A binder for this site on a DUF403 domain-containing protein from Campylobacterales faced a mixed chemical problem. The largely helical surface set aromatic and aliphatic side chains among charged and polar ones, so covering the greasy parts also meant finding partners for groups that would otherwise face water.

The target sequence was: MAASLYLSPRMADALLWLGRYQQRLETLGKETLVQFDMVIDRDLHSGRQLFEKLGVSLTYSCATDFLKQACYGEHSASLYWVSAQARENAITVRDLLSDSLFGSVNGVHVALKQHQTDNNLDAYELEQLLSEIEYFWGRLSTRLVKSRAAQFILLGQAIEMIDLKLRLYGEVDTLLEDAKQLNLLGSQLSDHWRAFQPLNHSLAQNMQTLAGVSAQVIRYAS

The starting design, a 64-residue minibinder, was: MTVKEIFDKFDAFVEKHGLTVEDLEDPEIQNAMLDEITGGDKQAEIQFWYSYGDYWHKLFKKQS

Structure prediction before any mutation:
Amino acid sequence: MAASLYLSPRMADALLWLGRYQQRLETLGKETLVQFDMVIDRDLHSGRQLFEKLGVSLTYSCATDFLKQACYGEHSASLYWVSAQARENAITVRDLLSDSLFGSVNGVHVALKQHQTDNNLDAYELEQLLSEIEYFWGRLSTRLVKSRAAQFILLGQAIEMIDLKLRLYGEVDTLLEDAKQLNLLGSQLSDHWRAFQPLNHSLAQNMQTLAGVSAQVIRYAS
Amino acid sequence: MTVKEIFDKFDAFVEKHGLTVEDLEDPEIQNAMLDEITGGDKQAEIQFWYSYGDYWHKLFKKQS
């Protein structure tokens, strides 16, 4: 018998947020590396500015300390915390994931936990973790393509990309292609998909509109 | 306002008015709610929307 095609609301939510947290890891990890170089070279305070946009007052004494605080400091934007959330969701849907997909998610979190314990993360190791997240996306595209599980994970990725671009950059023009991708994925999920249309609105209005689009996803789990 | 304070007020507003999930998707209700919760503070409104998805995900995990 083929694997179950049902997605309970709980499983759909876990798949969606697995996609969101994996994209959050990728975007924040990449931005952390960019700011690490900025802190080394020119602007000791640039890393603080990034994290203020995420609602976090980050304290660090040097670039090495910045990297450690960004990746496993005590806050909800740390890669360690985000990877823990991704892993919790991957466990919930373990039966829907290939061994390689689950292994990628679990491996990133285990590595970050070990680096936190040893207090020894460096930029090379962060780059290796980002490569593992790219591996996750590559495996998803080849192992679960056209599955309902992949649809929810990819919707999560698309929503998080827009959310972070709004939060970090506030640029509407750079969102048009992201919005087209989100709406393509949503229309494949349901003929009743209400499209996200980023307009020349305030930041709060665009975030409110995205929240409304995001809320409809779980309704289409059945 | 902290995220906790914002969402404590959100919970109180929802309970006070008996709001459903469908009600919470209505922009007019959302705007009235945010006016009461944030008192017109734009930074608190932005923080609400940044955290709204994570808030519902956390609740969904507890109830499921």

Every structure and binding outcome described here was computed, and none was measured.

At the start, the binder's fourth helix supplied most of the interface. Its Trp49 and Tyr50 lay against target Met207, its Asp54 paired with target Arg24, its His57 hydrogen-bonded to target Asp13 and Asn89, and its Phe60 covered target Pro9 and Arg10.

The first variant, K42E+Y50F, was predicted to improve binding. In the fourth helix, binder Tyr50 had rested against target Arg167 and Met207. Phe50 kept both, reached target Leu54 and gained a backbone hydrogen bond with Arg167, which suggested that the ring fitted better without its hydroxyl. Binder Glu42 only grazed target Ser202, where Lys42 had no stable partner, but the effects of the two edits could not be separated. Both were carried forward.

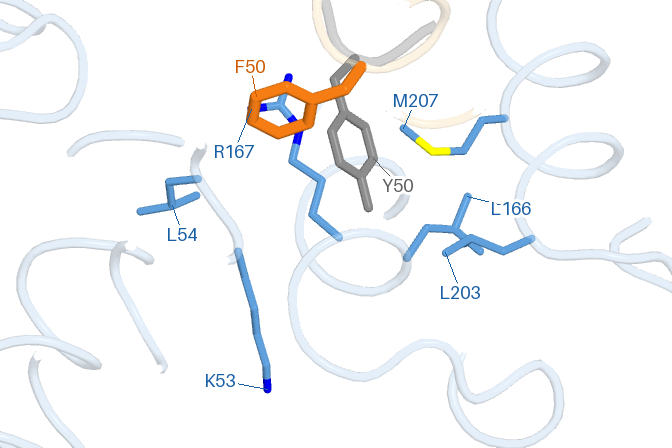
Y50F is shown with the old side chain in gray, the new one in orange and target residues, including Leu54, Arg167 and Met207, in blue. Here and below, any dashes link polar atoms that lie close in one sampled model; the text follows the consensus of the predictions, so the two can differ.

F50V+D54N was predicted to impair binding severely. Binder Asp54 had touched target Trp17, hydrogen-bonded to Tyr21 and formed a salt bridge with Arg24. Asparagine lacked the charge for that bridge, and valine lacked the reach of Phe50. Either could have mattered, but the variant had no reliable modelled position on the target, so its contacts were unknown.

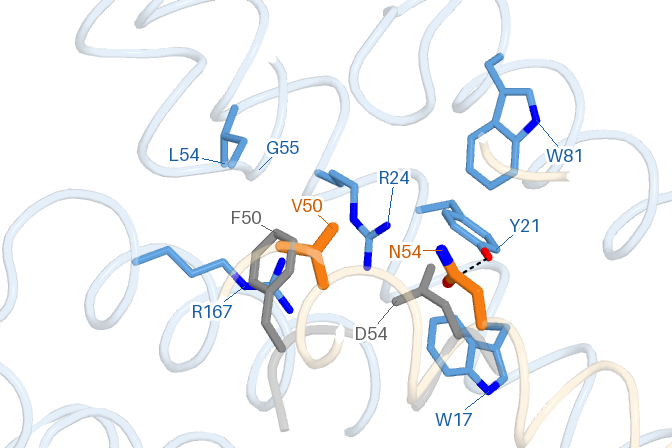
F50V+D54N is shown with target Trp17, Tyr21, Arg24, Leu54 and Arg167.

Per the model, F50K+G53N probably lowered affinity sharply, and no dependable binding arrangement emerged. Lysine would have brought a positive charge near target Arg167, while asparagine added bulk where binder Gly53 had just brushed target Trp17. Repulsion and crowding were both plausible causes.

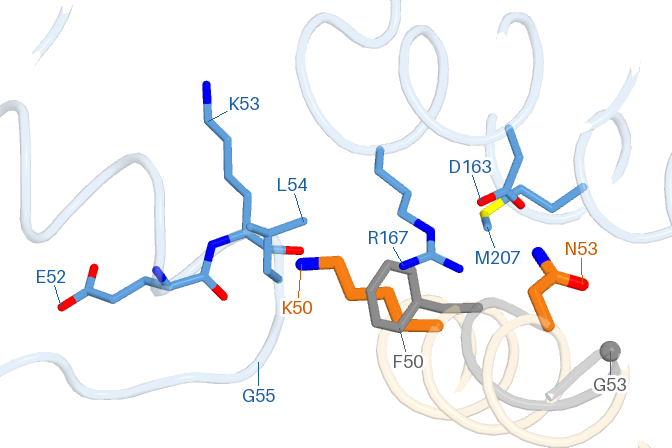
F50K+G53N is laid onto the earlier design's pose, near target Leu54, Asp163, Arg167 and Met207.

Relative to the best design so far, S51N was expected to bind about the same. Neither serine nor asparagine made a lasting target contact from this spot on the binder's fourth helix, and the edit was not kept.

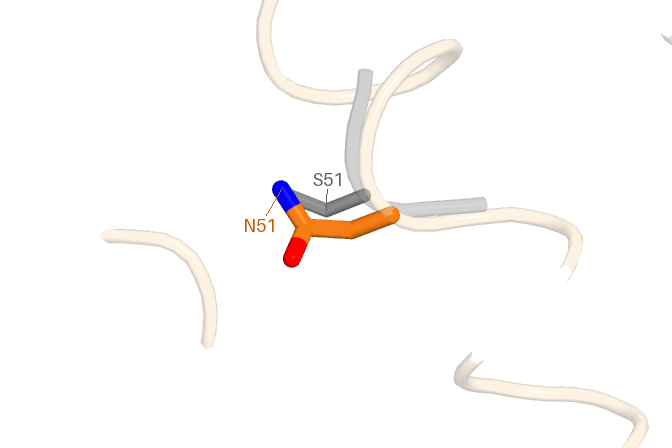
S51N is shown with no target residue close enough to draw.

Had the binder taken on F50L+D54K, the expected result would have been a large loss of binding. The complex could not be modelled with confidence. Lysine reversed the charge facing target Arg24, an obvious liability, although the binder also lost the ring that had lain against target Leu54, Arg167 and Met207.

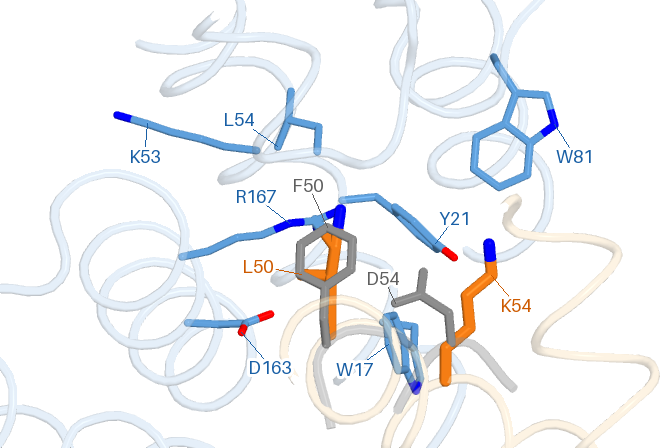
F50L+D54K is shown with target Trp17, Tyr21, Leu54, Trp81 and Arg167.

F50Y+D54F greatly weakened the predicted binding, leaving the binder's placement uncertain. Tyrosine at binder position 50 had been workable in the starting design, so suspicion fell mainly on Phe54, which was bulky and could offer neither a hydrogen bond to target Tyr21 nor a negative charge to Arg24.

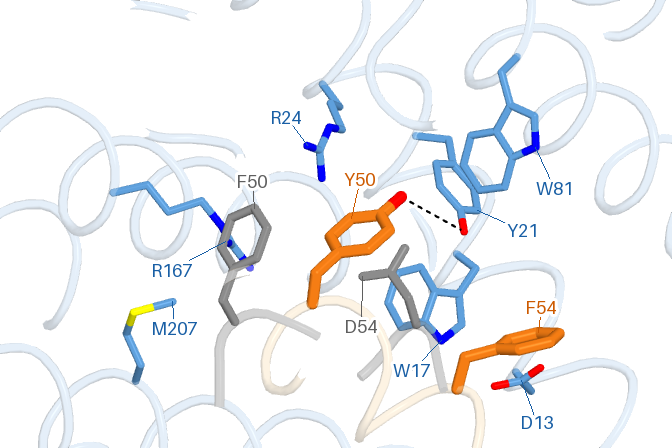
F50Y+D54F is shown with target Trp17, Tyr21, Arg24, Arg167 and Met207.

According to the model, Q30S+I46V+D54M+F60R probably cut affinity steeply. The edits shortened binder Gln30, a hydrogen-bond partner of target Gln208, trimmed binder Ile46, removed the charge at binder position 54 and put arginine where Phe60 had covered target Arg10. With no trustworthy structure, the blame could not be divided.

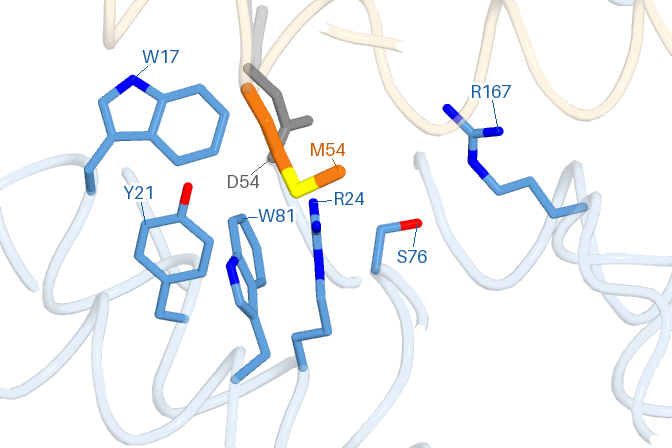
D54M is shown with target Trp17, Tyr21, Arg24 and Trp81.

Compared with the best design so far, F50L was predicted to bind worse. Binder Leu50 preserved the contacts with target Arg167 and Met207, including the backbone hydrogen bond, but no longer reached target Leu54. Farther along, binder Phe60 came away from target Pro9 and Arg10, and binder Ser64 lost a hydrogen bond to that arginine. This single edit implied that hydrophobicity alone was not enough, and that the size or flat shape of the ring helped seat the helix.

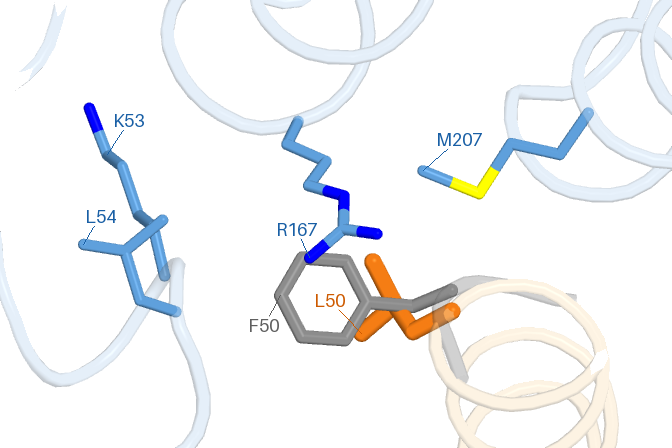
F50L is shown with target Lys53, Leu54, Arg167 and Met207.

With E45F+F50E+H57A+F60R, the predicted result was a major loss of binding, with no credible docked structure. Binder Glu45 had only skimmed target Ala204, but the other edits struck established contacts. They put a charge in place of the binder's Phe50 ring, removed His57's hydrogen bonds to target Asp13 and Asn89, and replaced the ring over target Pro9 and Arg10. Any of these could have contributed.

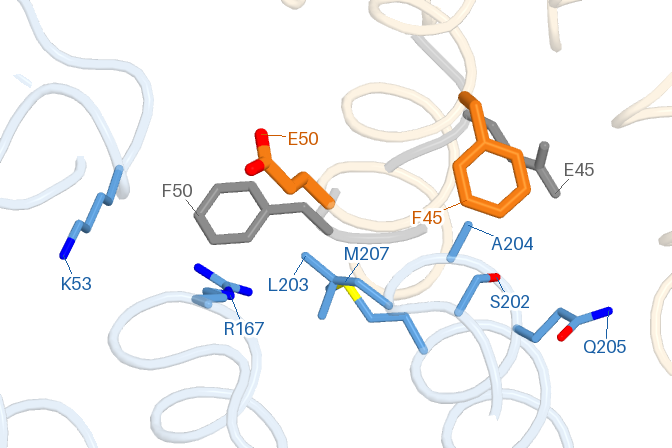
E45F+F50E is laid onto the earlier design's pose, near target Arg167, Ala204 and Met207.

G53L+D54A was expected to damage binding badly, and the model could not settle on a placement. Alanine could not reproduce binder Asp54's polar contacts with target Tyr21 and Arg24, and leucine may have been too large for the space beside target Trp17.

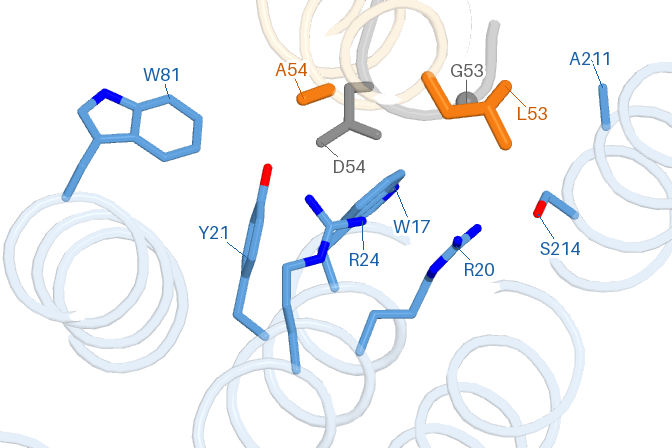
G53L+D54A is shown with target Trp17, Tyr21, Arg24 and Ala211.

Per the model, E25H+Q30N probably lowered affinity. In the binder's second helix, His25 lay against target Gly212 in place of Glu25's salt bridge to target Arg219. In the third, Asn30 retained Gln30's hydrogen bond to target Gln208. Binder Glu22 took over the bridge and Tyr52 met target Ala211, while binder Ile46 left target Ala204. These exchanges did not clearly explain the decline.

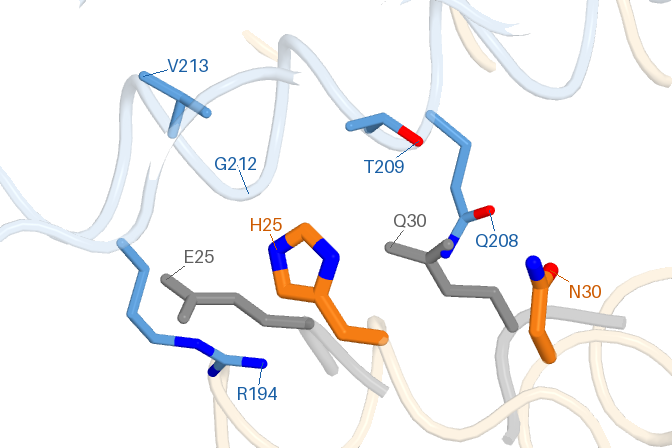
E25H+Q30N is shown near target Gln208, Thr209 and Gly212, with the old binder laid onto the new pose.

Against the best design so far, E25D+I46L+F50R+D54I was predicted to bind far worse, and its contacts could not be reliably assigned. The first two edits were chemically mild. Likelier causes were an arginine directed toward target Arg167 and a nonpolar side chain where target Arg24 had found its counter-charge.

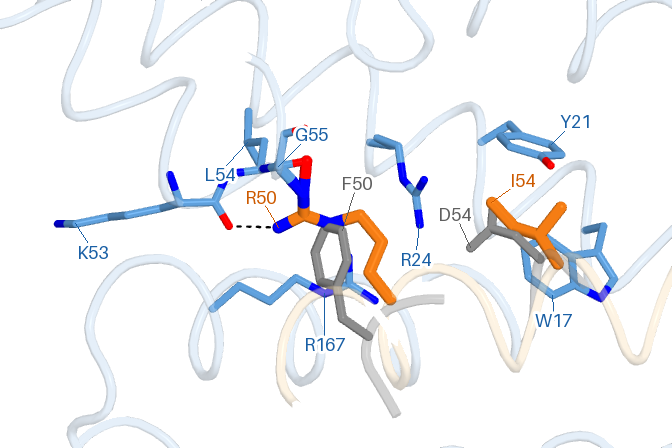
F50R+D54I is shown with target Tyr21, Arg24, Leu54 and Arg167.

When the binder took on Q30P+H57Q, the computed result was an improvement in binding. Binder Pro30 gave up the hydrogen bond to target Gln208, but nearby Glu28 formed one, and binder Pro27 settled against target Gln208 and Gly212. Proline's constrained backbone may have repositioned this stretch. Binder Gln57 kept the hydrogen bonds to target Asp13 and Asn89 and the contact with Trp17, though not with Tyr21. Binder Ile46 and Ser64 parted from target Ala204 and Arg10, respectively. Both edits were carried forward.

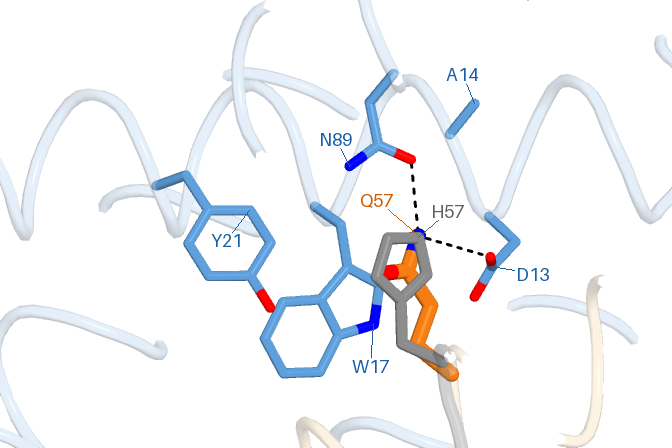
H57Q is shown with target Asp13, Trp17, Tyr21 and Asn89.

E28F+Q47F was predicted to impair binding heavily. Binder Phe47 pressed against target Gly55 and Ser76, where Gln47 had hardly touched, and binder Val3 gained contacts around target Ser76 and Trp81. However, binder Phe28 lost Glu28's hydrogen bond to target Gln208, and binder Pro27 and Asn31 lost their packing there too. The new contacts apparently failed to make up for loosening that region.

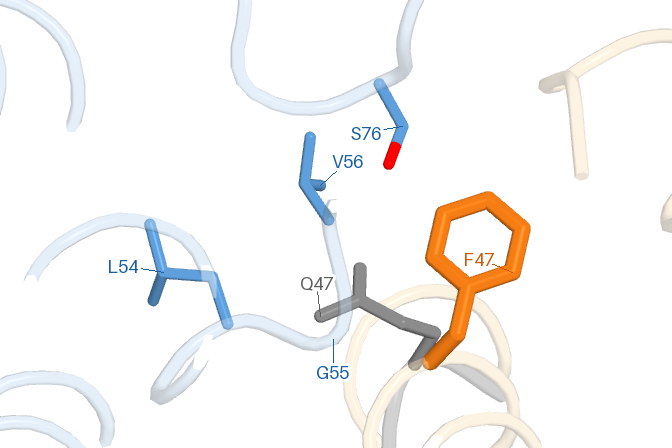
Q47F is shown near target Leu54, Gly55, Val56 and Ser76, with the old binder laid onto the new pose.

In the model, Q57H probably boosted affinity greatly, and it was kept. The restored binder His57 hydrogen-bonded to target Asp13 and Asn89 and lay against Trp17, much as glutamine had. Binder Glu25 traded packing on target Ala215 for a backbone hydrogen bond with Gln216, and binder Lys61 lost one with target Arg10. These shifts hardly explained so large a gain, though the rigid ring may have held its polar atoms in place better. Since only Q30P now distinguished this design from the first variant, the earlier paired gain appeared to belong to proline.

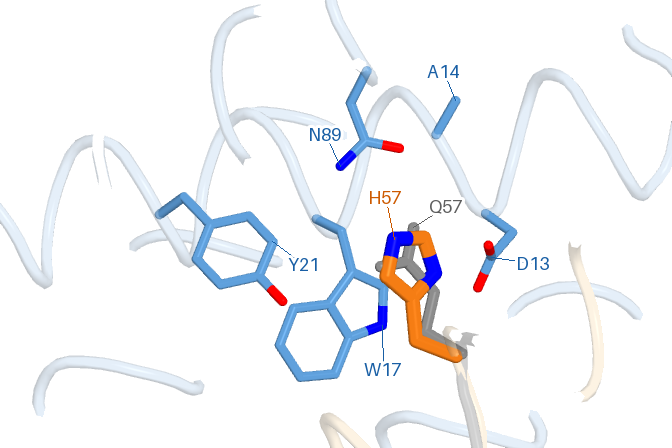
Q57H is shown with target Asp13, Trp17, Tyr21 and Asn89.

Relative to the best design so far, S51A+F60A was expected to bind much worse. Binder Phe60 had spanned target Pro9, Arg10, Asp13 and Ile218, whereas alanine scarcely reached Asp13. Binder Glu25 also lost its backbone hydrogen bond with target Gln216. Binder position 51 had no stable partner before or after, making the missing ring the likelier cause.

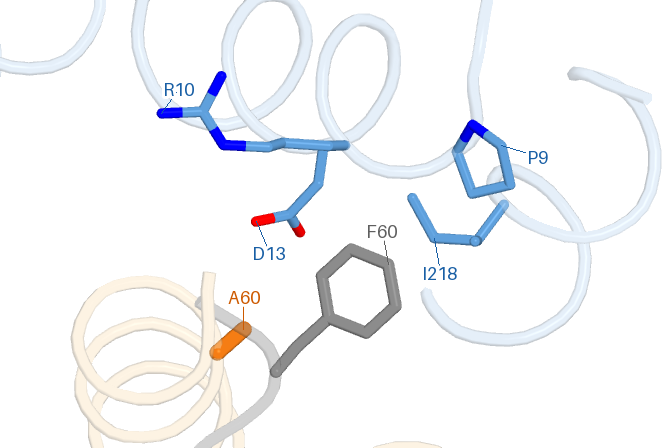
F60A is shown with target Pro9, Arg10, Asp13 and Ile218.

With P30Q+L34K+S51N+K58Y, the predicted result was an improvement in binding, and all four edits were kept. Binder Gln30 recovered its hydrogen bond to target Gln208, while binder Pro27 left Gln208 and Gly212, and binder Glu25 lost its bond with target Gln216. Binder Asn51 now hydrogen-bonded to target Ser76, and binder Thr2 and Val3 met the patch of target Glu74, Ser76 and Trp81. Binder Lys34 and Tyr58, like their predecessors, made no lasting contact. S51N alone had been neutral and proline had seemed helpful, so the gain may have depended on the combination.

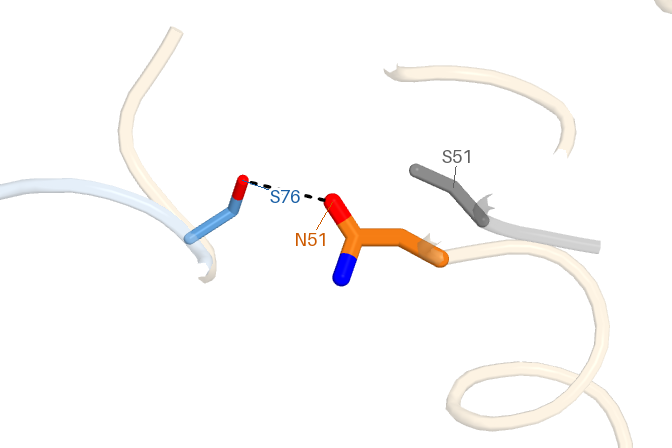
S51N is shown with target Ser76.

That last variant was the best overall. It differed from the start by L34K+K42E+Y50F+S51N+K58Y and was predicted to bind far better, through a confidently modelled interface.

Its sequence was: MTVKEIFDKFDAFVEKHGLTVEDLEDPEIQNAMKDEITGGDEQAEIQFWFNYGDYWHYLFKKQS

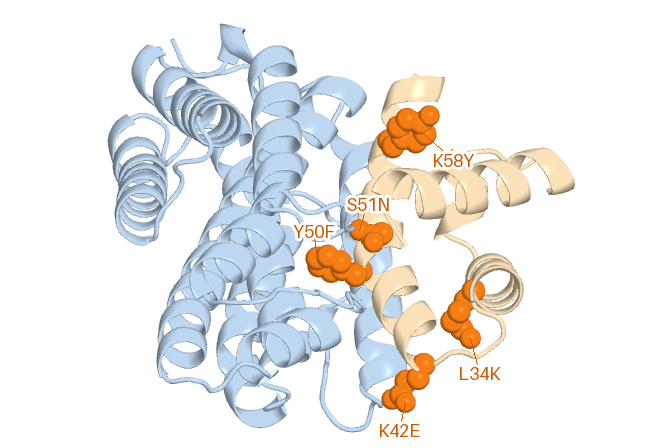
The final complex is shown with the target in pale blue, the binder in pale orange and side chains that differ from the start as orange spheres.

The predictions favored a binder anchored by its fourth helix. At binder position 50 they preferred phenylalanine, which finally lay among target Arg24, Leu54, Ala77 and Arg167. At binder position 54 they favored aspartate facing target Tyr21 and Arg24: every variant that replaced it fared far worse, although each carried other edits. Histidine outperformed glutamine at binder position 57, between target Asp13, Trp17 and Asn89, and a large nonpolar ring appeared to suit position 60, over target Pro9 and Ile218. Around this core, the favored designs kept hydrogen-bond partners for target Gln208, and the final one also paired binder Glu25 with target Arg219 and binder Asn51 with target Ser76. The predictions argued against smaller or charged residues at binder positions 50 and 60, against losing the acid at 54, and against adding aromatic bulk at the expense of contacts with target Gln208. They gave no support for enlarging binder Gly53, though that was never tried alone.